# Substitutions in a minibinder against a YceD family protein

The target was a YceD family protein from Paeniroseomonas aquatica, possibly a single domain of the full protein. Its binding site combined a helical face, partly acidic and partly hydrophobic, with a short strand and several loops. The binder was an 86-residue miniprotein with four strands and two helices. All structures and binding effects described here were inferred by computation, not observed in experiments.

Target sequence: MPPELTLPEFHRPVPLGTVGQAGRRLALEATPEECAALAGRLGILDLASLTASLQLLPEEGGSVRVEGRLVARLTQACVVSLDPVGQAVDEEIAFRLLPPGREPQDGPDDIDEIESPDGIADLGEALAELLALALDPYPRAPAAELPAEAGGAVTGGFAALAALRRKG

Starting binder: GTRRRRVRVYVERDGKYYWLLALIIYDEDEPVIKLLIRLPDGTTEIYELDADEGLTEEFFDELLNMSYSETAEVMEKALEAWLENQ

Computed backbone of the complex, before any changes:
């Protein structure tokens, strides 16, 4: 059993059992301290704001559907020039929180599923992961031209993943 | 359509834990794998892999035919290989 990570930077625990049949609405906002910690975690120059408005809807079988909107303002360094590149994330999001004992599976809908092994979901951590997935992995200032990248040919599915490199 | 699969794995190396979240997006036009690797120091490495990084339609077809646990095993091995190249 892996040890738990240290303290989550943006921790918003919600017991799934507190979501009644009428559902639950949440407005989440990272504090300036939480934003600074997340910026360090994600390797970005600045996270000016991170907010979400969420609707939690119970489903049969004990899962909880989360729908809402994720809004962030942030700054990344251009991969070419290192100049600051501003980004605004404003996305509709949806995911399902799974009760204890259920693992994510492919389903007929196109929605992410997140395990909650002790029946408590950390919505702050889920939003931090969604923000990380929304980041441009190669941010570029509008005038910057990308240098020709060296080709590192790695064939096969496993080999392609093994060719990952640290961001410079 | 677009299908998604979210897989979380970890590897222990020298008493330290490395966590990987893989989001596999089976978009017909732009299939991609997004990878978040959380390092023991609390930072997160972010990678996006598509055809330009050598991922093939055959690889995505293989993933589509895998169970969740088979996919998790693939990603765990990829994380181990990633660590060996650091």
């Amino acid at each position: 059993m892996p040890p738990e990570l240290t303290l989550p930077e943006f921790h918003r625990p919600v017991p799934l059992g507190t979501v009644g049949q009428a559902g639950r609405r949440l407005a989440l906002e990272a504090t300036p301290e939480e934003c600074a910690a997340l910026a360090g975690r994600l390797g970005i120059l600045d996270l000016a704001s991170l907010t979400a408005s969420l609707q939690l809807l119970p489903e049969e079988g004990g899962s909880v559907r989360v729908e809402g909107r994720l809004v962030a303002r942030l700054t990344q360094a251009c991969v070419v020039s290192l100049d600051p590149v501003g980004q605004a994330v404003d996305e509709e999001i949806a995911f399902r929180l799974l009760p204890p004992g259920r693992e994510p599976q492919d389903g007929p809908d196109d929605i992410d599923e997140i395990e909650s092994p002790d029946g408590i979901a950390d919505l702050g951590e889920a939003l931090a992961e969604l923000l990380a997935l929304a980041l441009d992995p190669y941010p570029r200032a509008p005038a910057a031209e990308l240098p020709a990248e060296a080709g590192g040919a790695v064939t096969g599915g496993f080999a392609a993943l093994a060719a990952l490199r640290r961001k410079g | 359509g677009t299908r998604r699969r979210r897989v979380r794995v970890y590897v222990e190396r020298d008493g330290k834990y490395y966590w990987l979240l893989a989001l596999i997006i089976y978009d017909e036009d732009e299939p991609v794998i997004k990878l978040l690797i959380r390092l023991p120091d609390g930072t997160t490495e972010i990678y996006e892999l598509d055809a330009d990084e050598g991922l093939t339609e055959e690889f995505f077809d293989e993933l589509l035919n895998m169970s969740y646990s088979e996919t998790a095993e693939v990603m765990e091995k990829a994380l181990e290989a990633w660590l060996e190249n650091q």

Each mutant carried one substitution and was compared with the reference, the best design up to that point.

## 1. Binder position 45

Tyrosine in place of Glu45, in strand 4, was predicted to diminish binding severely. The glutamate had made no steady contact with the target, yet the mutant could not be placed with confidence. The contacts did not explain this, and the starting design remained the reference.

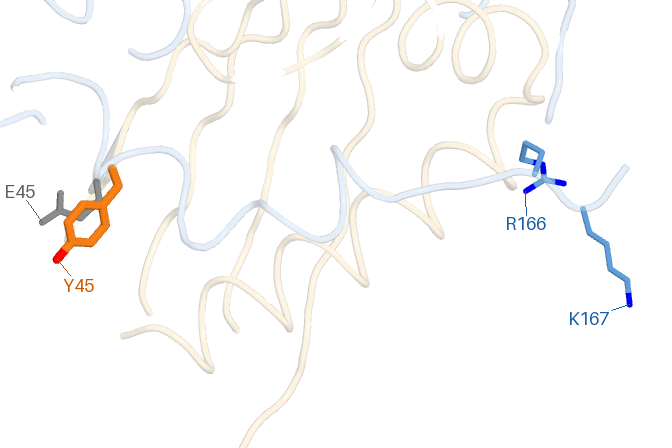
Tyrosine in place of binder Glu45 with target Arg166 and Lys167, showing the old side chain in gray, the new one in orange and target residues in blue. The close-ups each come from a single predicted structure, whose polar contacts are dashed; only those that persist from model to model count as bonds in the text.

## 2. Binder position 47

With tryptophan in place of Tyr47, also in strand 4, the design ranked about the same. The tyrosine had no consistent partner, whereas the larger ring reached target Val154 and Phe158. The pose shifted, and binder Leu35 and Ile37 also met Phe158. This added hydrophobic contact brought no advantage, and the substitution was not kept.

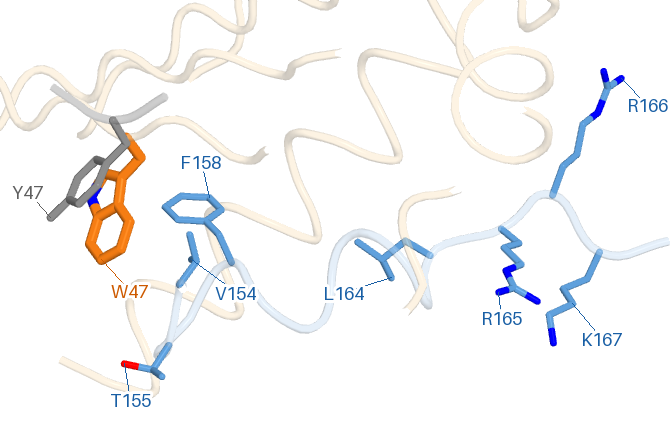
Tryptophan in place of binder Tyr47, with target residues including Val154 and Phe158.

## 3. Binder position 5

Leucine in place of Arg5, in strand 1, left predicted binding essentially unchanged. A salt bridge to target Asp106 gave way to simple contact with that residue. Elsewhere, the binder gained contact with target Phe158 and lost it with target Pro137. The salt bridge appeared dispensable in this setting, although the reference kept its arginine.

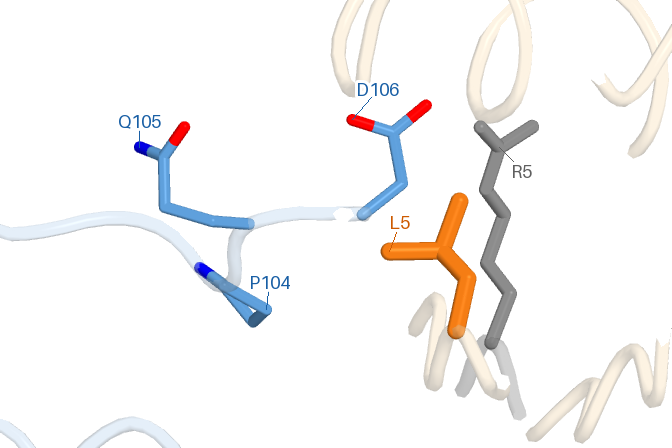
Leucine in place of binder Arg5, with target Pro104, Gln105 and Asp106.

## 4. Binder position 6

The mutant with glutamate in place of Arg6, in strand 1, ranked far worse. The arginine had lain against target Asp112 and Ile114 and formed a salt bridge with target Glu129. No reliable pose emerged for the mutant, probably because it brought a negative charge to an already acidic surface. It was discarded.

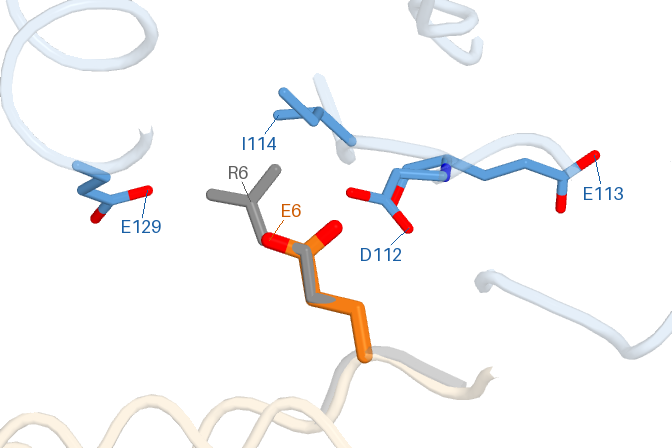
Glutamate in place of binder Arg6, laid onto the reference's pose, with target Asp112, Glu113, Ile114 and Glu129.

## 5. Binder position 85

Serine in place of Asn85, near the end of helix 2, made no appreciable difference to the ranking. The asparagine had no steady contact. In a shifted pose, the serine touched target Gly156 and hydrogen-bonded to the backbone of target Gly157. A hydrogen bond to a probably flexible loop may have been worth little, and the reference stood.

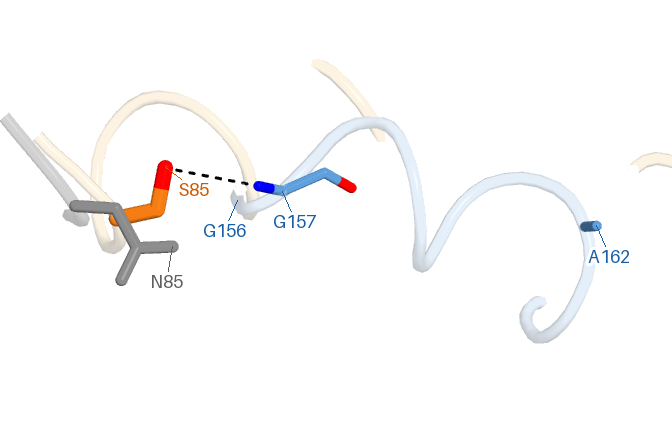
Serine in place of binder Asn85, with target Gly156, Gly157 and Ala162.

## 6. Binder position 33

A mutant carrying methionine in place of Ile33, in strand 3, was predicted to bind about as tightly as the reference. Both side chains only grazed target Leu161, so the longer, more flexible methionine found no new partner, even though the pose moved. Isoleucine was retained.

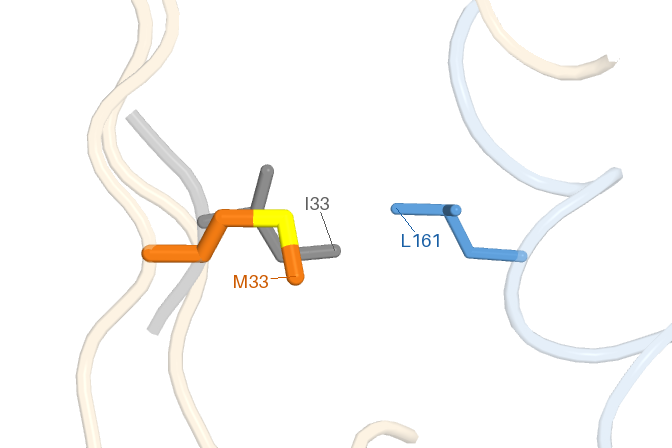
Methionine in place of binder Ile33, with target Leu161.

## 7. Binder position 35

Phenylalanine in place of Leu35, in strand 3, ranked level with the reference and was not adopted. The leucine had brushed target Leu161, while the new ring rested against target Phe158. As the pose shifted, binder Leu20, Ile37 and Tyr47 also reached Phe158, but binder Arg38 lost its salt bridge to target Glu125. These changes may have offset one another.

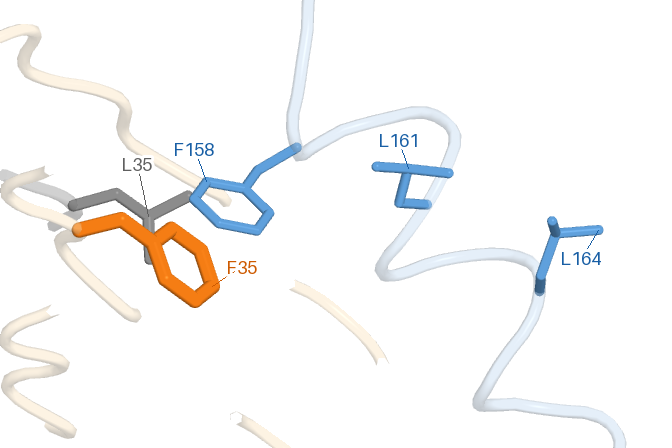
Phenylalanine in place of binder Leu35, with target Phe158, Leu161 and Leu164.

## 8. Binder position 36

Valine in place of Leu36, in strand 3, was predicted to boost binding, and this mutant became the reference. The leucine had contacted target Glu129, Ala132 and Leu133, and the valine kept Ala132 and Leu133. A shorter, β-branched side chain suits a strand and may have let the sheet settle more comfortably against the target helix.

The pose shifted, costing the salt bridge between binder Arg38 and target Glu125. Binder Leu35 and Ile37 met target Phe158, but they had also done so in mutants that ranked no better, so those contacts alone were an unlikely explanation.

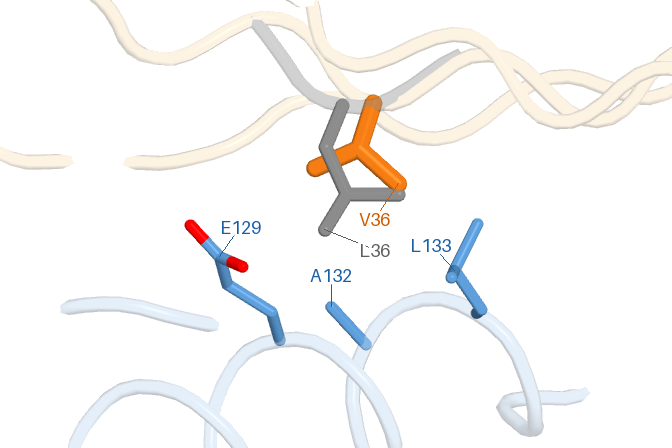
Valine in place of binder Leu36, with target Glu129, Ala132 and Leu133.

## 9. Binder position 44

With phenylalanine in place of Thr44, in strand 4, the design was predicted to bind more tightly. The threonine had hydrogen-bonded to the backbone of target Arg41 through both its main chain and its side chain. Phenylalanine preserved the main-chain bond and lay against target Arg41, Leu42, Ala128, Glu129 and Ala132. Small alanines leave room on a helix surface, and the ring probably filled space that threonine could not.

The salt bridges also rearranged. Binder Arg8 gained one to target Asp112, binder Arg38 recovered its bridge to target Glu125, and binder Arg6 lost its bridge to target Glu129. This mutant, carrying Val36 and Phe44, became the reference.

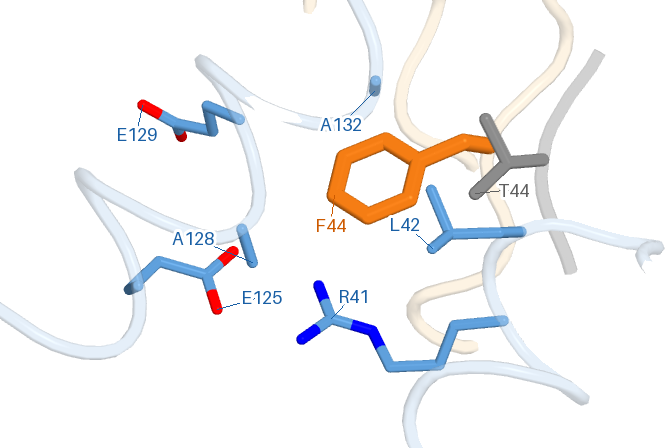
Phenylalanine in place of binder Thr44, with target Arg41, Leu42, Glu125, Ala128, Glu129 and Ala132.

## 10. Binder position 66

The ranking held steady with serine in place of Met66, in a loop. The methionine had touched target Leu164, while the small, polar serine only skimmed target Asp106. The hydrophobic contact therefore seemed to contribute little. The reference was unchanged.

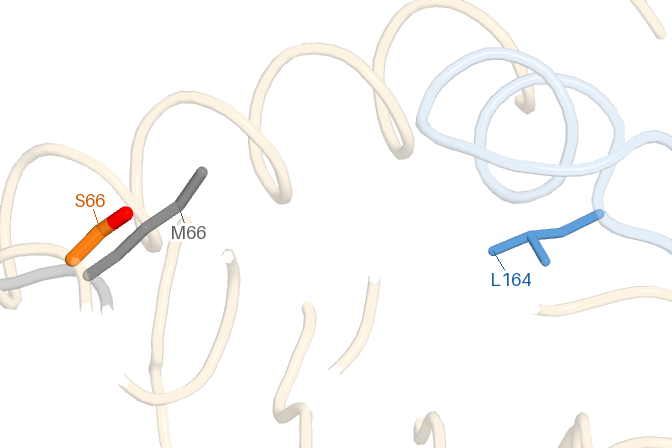
Serine in place of binder Met66, with target Leu164.

## 11. Binder position 34

Leucine in place of Lys34, in strand 3, was predicted to bind far more weakly and was dropped. The lysine had lain along target Leu133 and donated a hydrogen bond to its backbone. Leucine, shorter and unable to donate through its side chain, hardly reached that residue. The pose shifted, and binder Glu62 lost a salt bridge to target Arg165. The lysine's reach and polar tip probably helped to hold the binder at the end of the target helix.

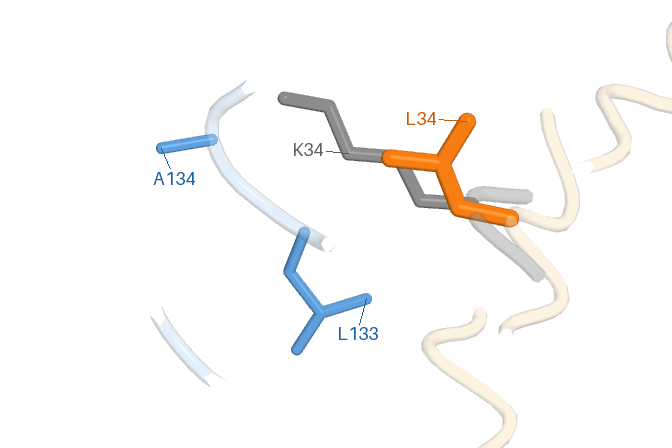
Leucine in place of binder Lys34, with target Leu133 and Ala134.

## 12. Binder position 67

Asparagine in place of Ser67, in the loop before helix 2, had no real effect on predicted binding. Both polar residues made only glancing contact with target Asp106. A salt bridge appeared between binder Arg3 and target Asp110 without improving the ranking, and serine stayed.

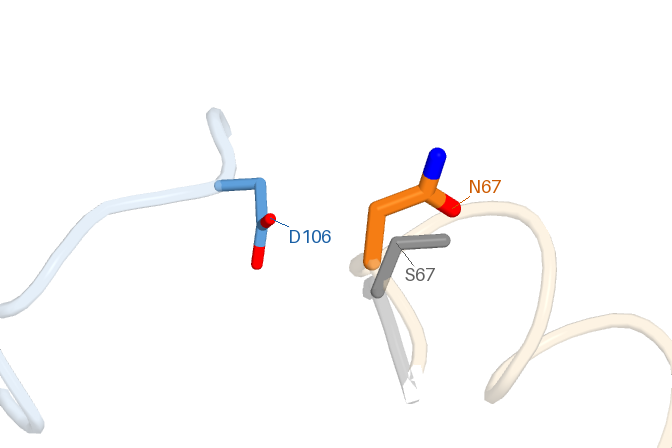
Asparagine in place of binder Ser67, with target Asp106.

## 13. Binder position 68

The mutant with leucine in place of Tyr68, at the start of helix 2, ranked much like the reference and did not replace it. Leucine kept the contacts with target Pro104 and Gln105 and the backbone hydrogen bond to target Asp106, losing only the packing against Asp106. The aromatic ring thus seemed unnecessary for meeting this loop.

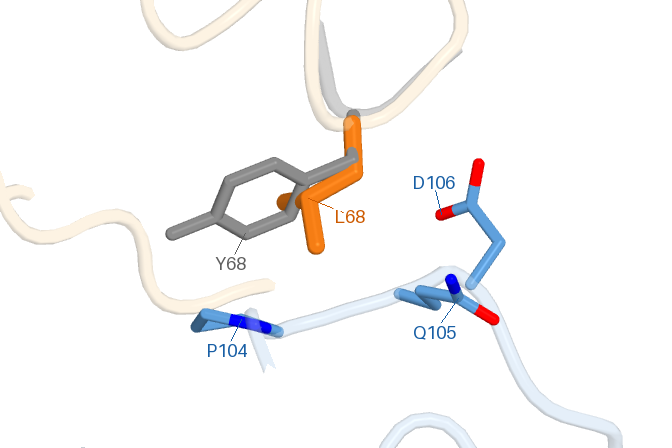
Leucine in place of binder Tyr68, with target Pro104, Gln105 and Asp106.

## 14. Binder position 5

Tyrosine in place of Arg5, in strand 1, ranked worse and was set aside. In this reference, the arginine formed salt bridges with target Asp106 and Asp110, plus a backbone hydrogen bond to Asp110. Tyrosine lay against target Gly107 and Pro108 instead, and binder Tyr68 lost contact with target Gln105. Since leucine had been tolerated earlier, lost charge was not clearly the whole cause. The ring may have fitted poorly, or the arginine may have mattered more once it also reached Asp110.

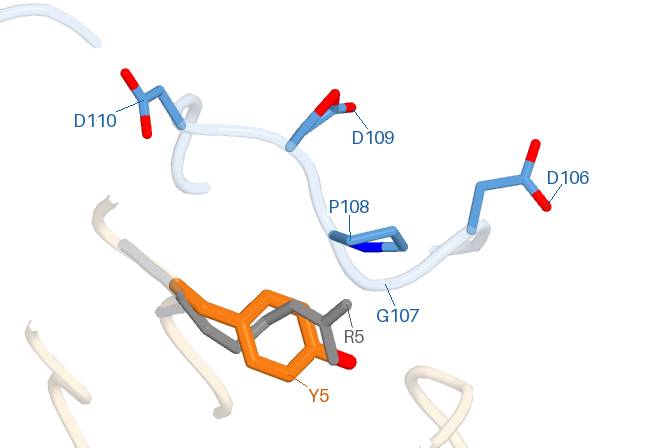
Tyrosine in place of binder Arg5, with the target loop from Asp106 to Asp110.

## 15. Binder position 38

Predicted binding fell sharply with phenylalanine in place of Arg38, in strand 3. The arginine had touched target Leu5 and formed salt bridges with target Glu125 and Glu129, despite lying near the like-charged target Arg41. The ring only rested against Glu129, and in the shifted pose binder Phe44 lost contact with that residue. Removing the positive partner of these glutamates was the likely cause, and the mutant was not kept.

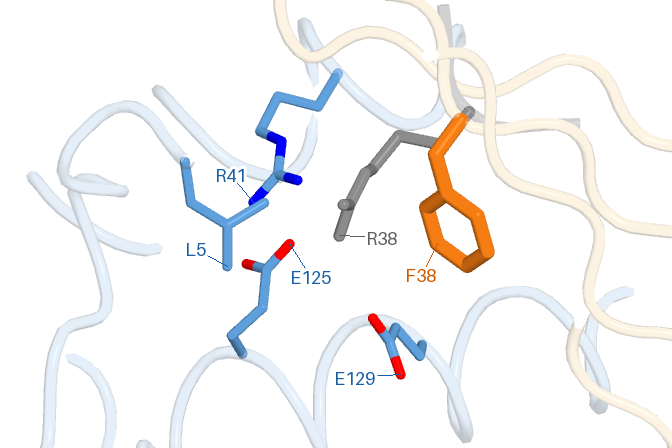
Phenylalanine in place of binder Arg38, with target Leu5, Arg41, Glu125 and Glu129.

## 16. Binder position 36

With tyrosine in place of Val36, in strand 3, the design ranked far worse. The valine had sat against target Ala132 and Leu133, whereas the mutant yielded no trustworthy pose. Together with the earlier preference for valine over leucine, this suggested a tight space with no room for a ring. Valine remained.

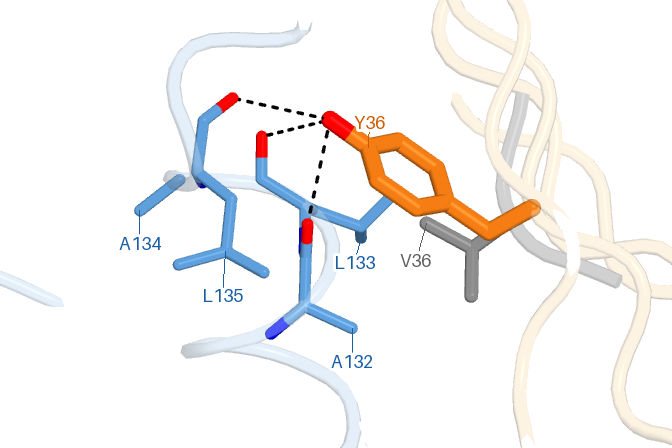
Tyrosine in place of binder Val36, with target Ala132, Leu133, Ala134 and Leu135.

## 17. Binder position 38

Lysine in place of Arg38, in strand 3, was predicted to bind more tightly and was carried into the reference. It kept the salt bridges to target Glu125 and Glu129 and remained near target Arg41, but no longer touched target Leu5. Set beside the phenylalanine result, this supported a need for positive charge. No new contact explained the gain, though the smaller charged group may have fitted more easily beside Arg41.

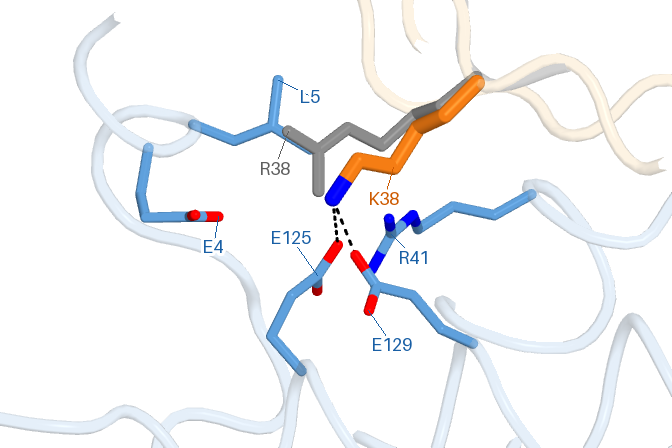
Lysine in place of binder Arg38, with target Glu4, Leu5, Arg41, Glu125 and Glu129.

## 18. Binder position 46

Histidine in place of Ile46, in strand 4, was predicted to diminish binding and was not retained. It kept the isoleucine's contacts with target Ala132 and Leu135 and added one with target Leu42. Despite that wider reach, a polar ring probably suited this hydrophobic patch less well than a branched aliphatic side chain.

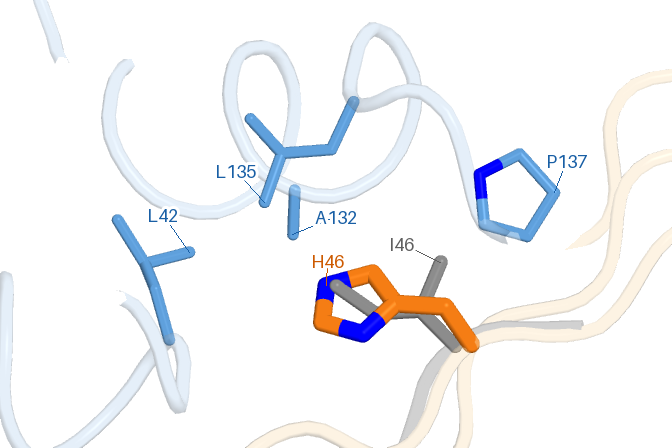
Histidine in place of binder Ile46, with target Leu42, Ala132, Leu135 and Pro137.

## The resulting design

The best design carried valine in place of Leu36, lysine in place of Arg38 and phenylalanine in place of Thr44. It ranked far better than the starting binder, and its interface was predicted with confidence.

Final binder: GTRRRRVRVYVERDGKYYWLLALIIYDEDEPVIKLVIKLPDGTFEIYELDADEGLTEEFFDELLNMSYSETAEVMEKALEAWLENQ

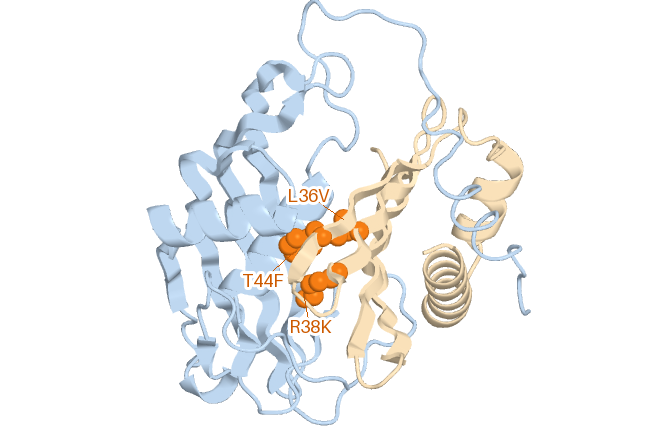
The whole final complex, with the target in pale blue, the binder in pale orange and the side chains that differ from the start as orange spheres.

## What the predictions favor against this target

The predictions favored a close fit of binder strands 3 and 4 to the target surface formed by Arg41, Leu42 and the stretch from Glu125 to Leu135. On the binder, this meant a compact valine at position 36, a phenylalanine at 44 with its backbone bond to target Arg41 intact, and an aliphatic residue at 46. They also favored lysine at 34 to reach the backbone of target Leu133, and a positive charge at 38, preferably lysine, for target Glu125 and Glu129. Arginines in strand 1 complemented the acidic surface around target Asp110 and Asp112.

Target Pro2, Val154, Phe158 and Leu161 supplied further hydrophobic contact, although larger rings near Phe158 brought no predicted gain. Binder positions 33, 66, 67, 68 and 85 tolerated the substitutions tried. The predictions argued against glutamate at binder position 6, leucine at 34, phenylalanine at 38, histidine at 46, and tyrosine at 5, 36 or 45.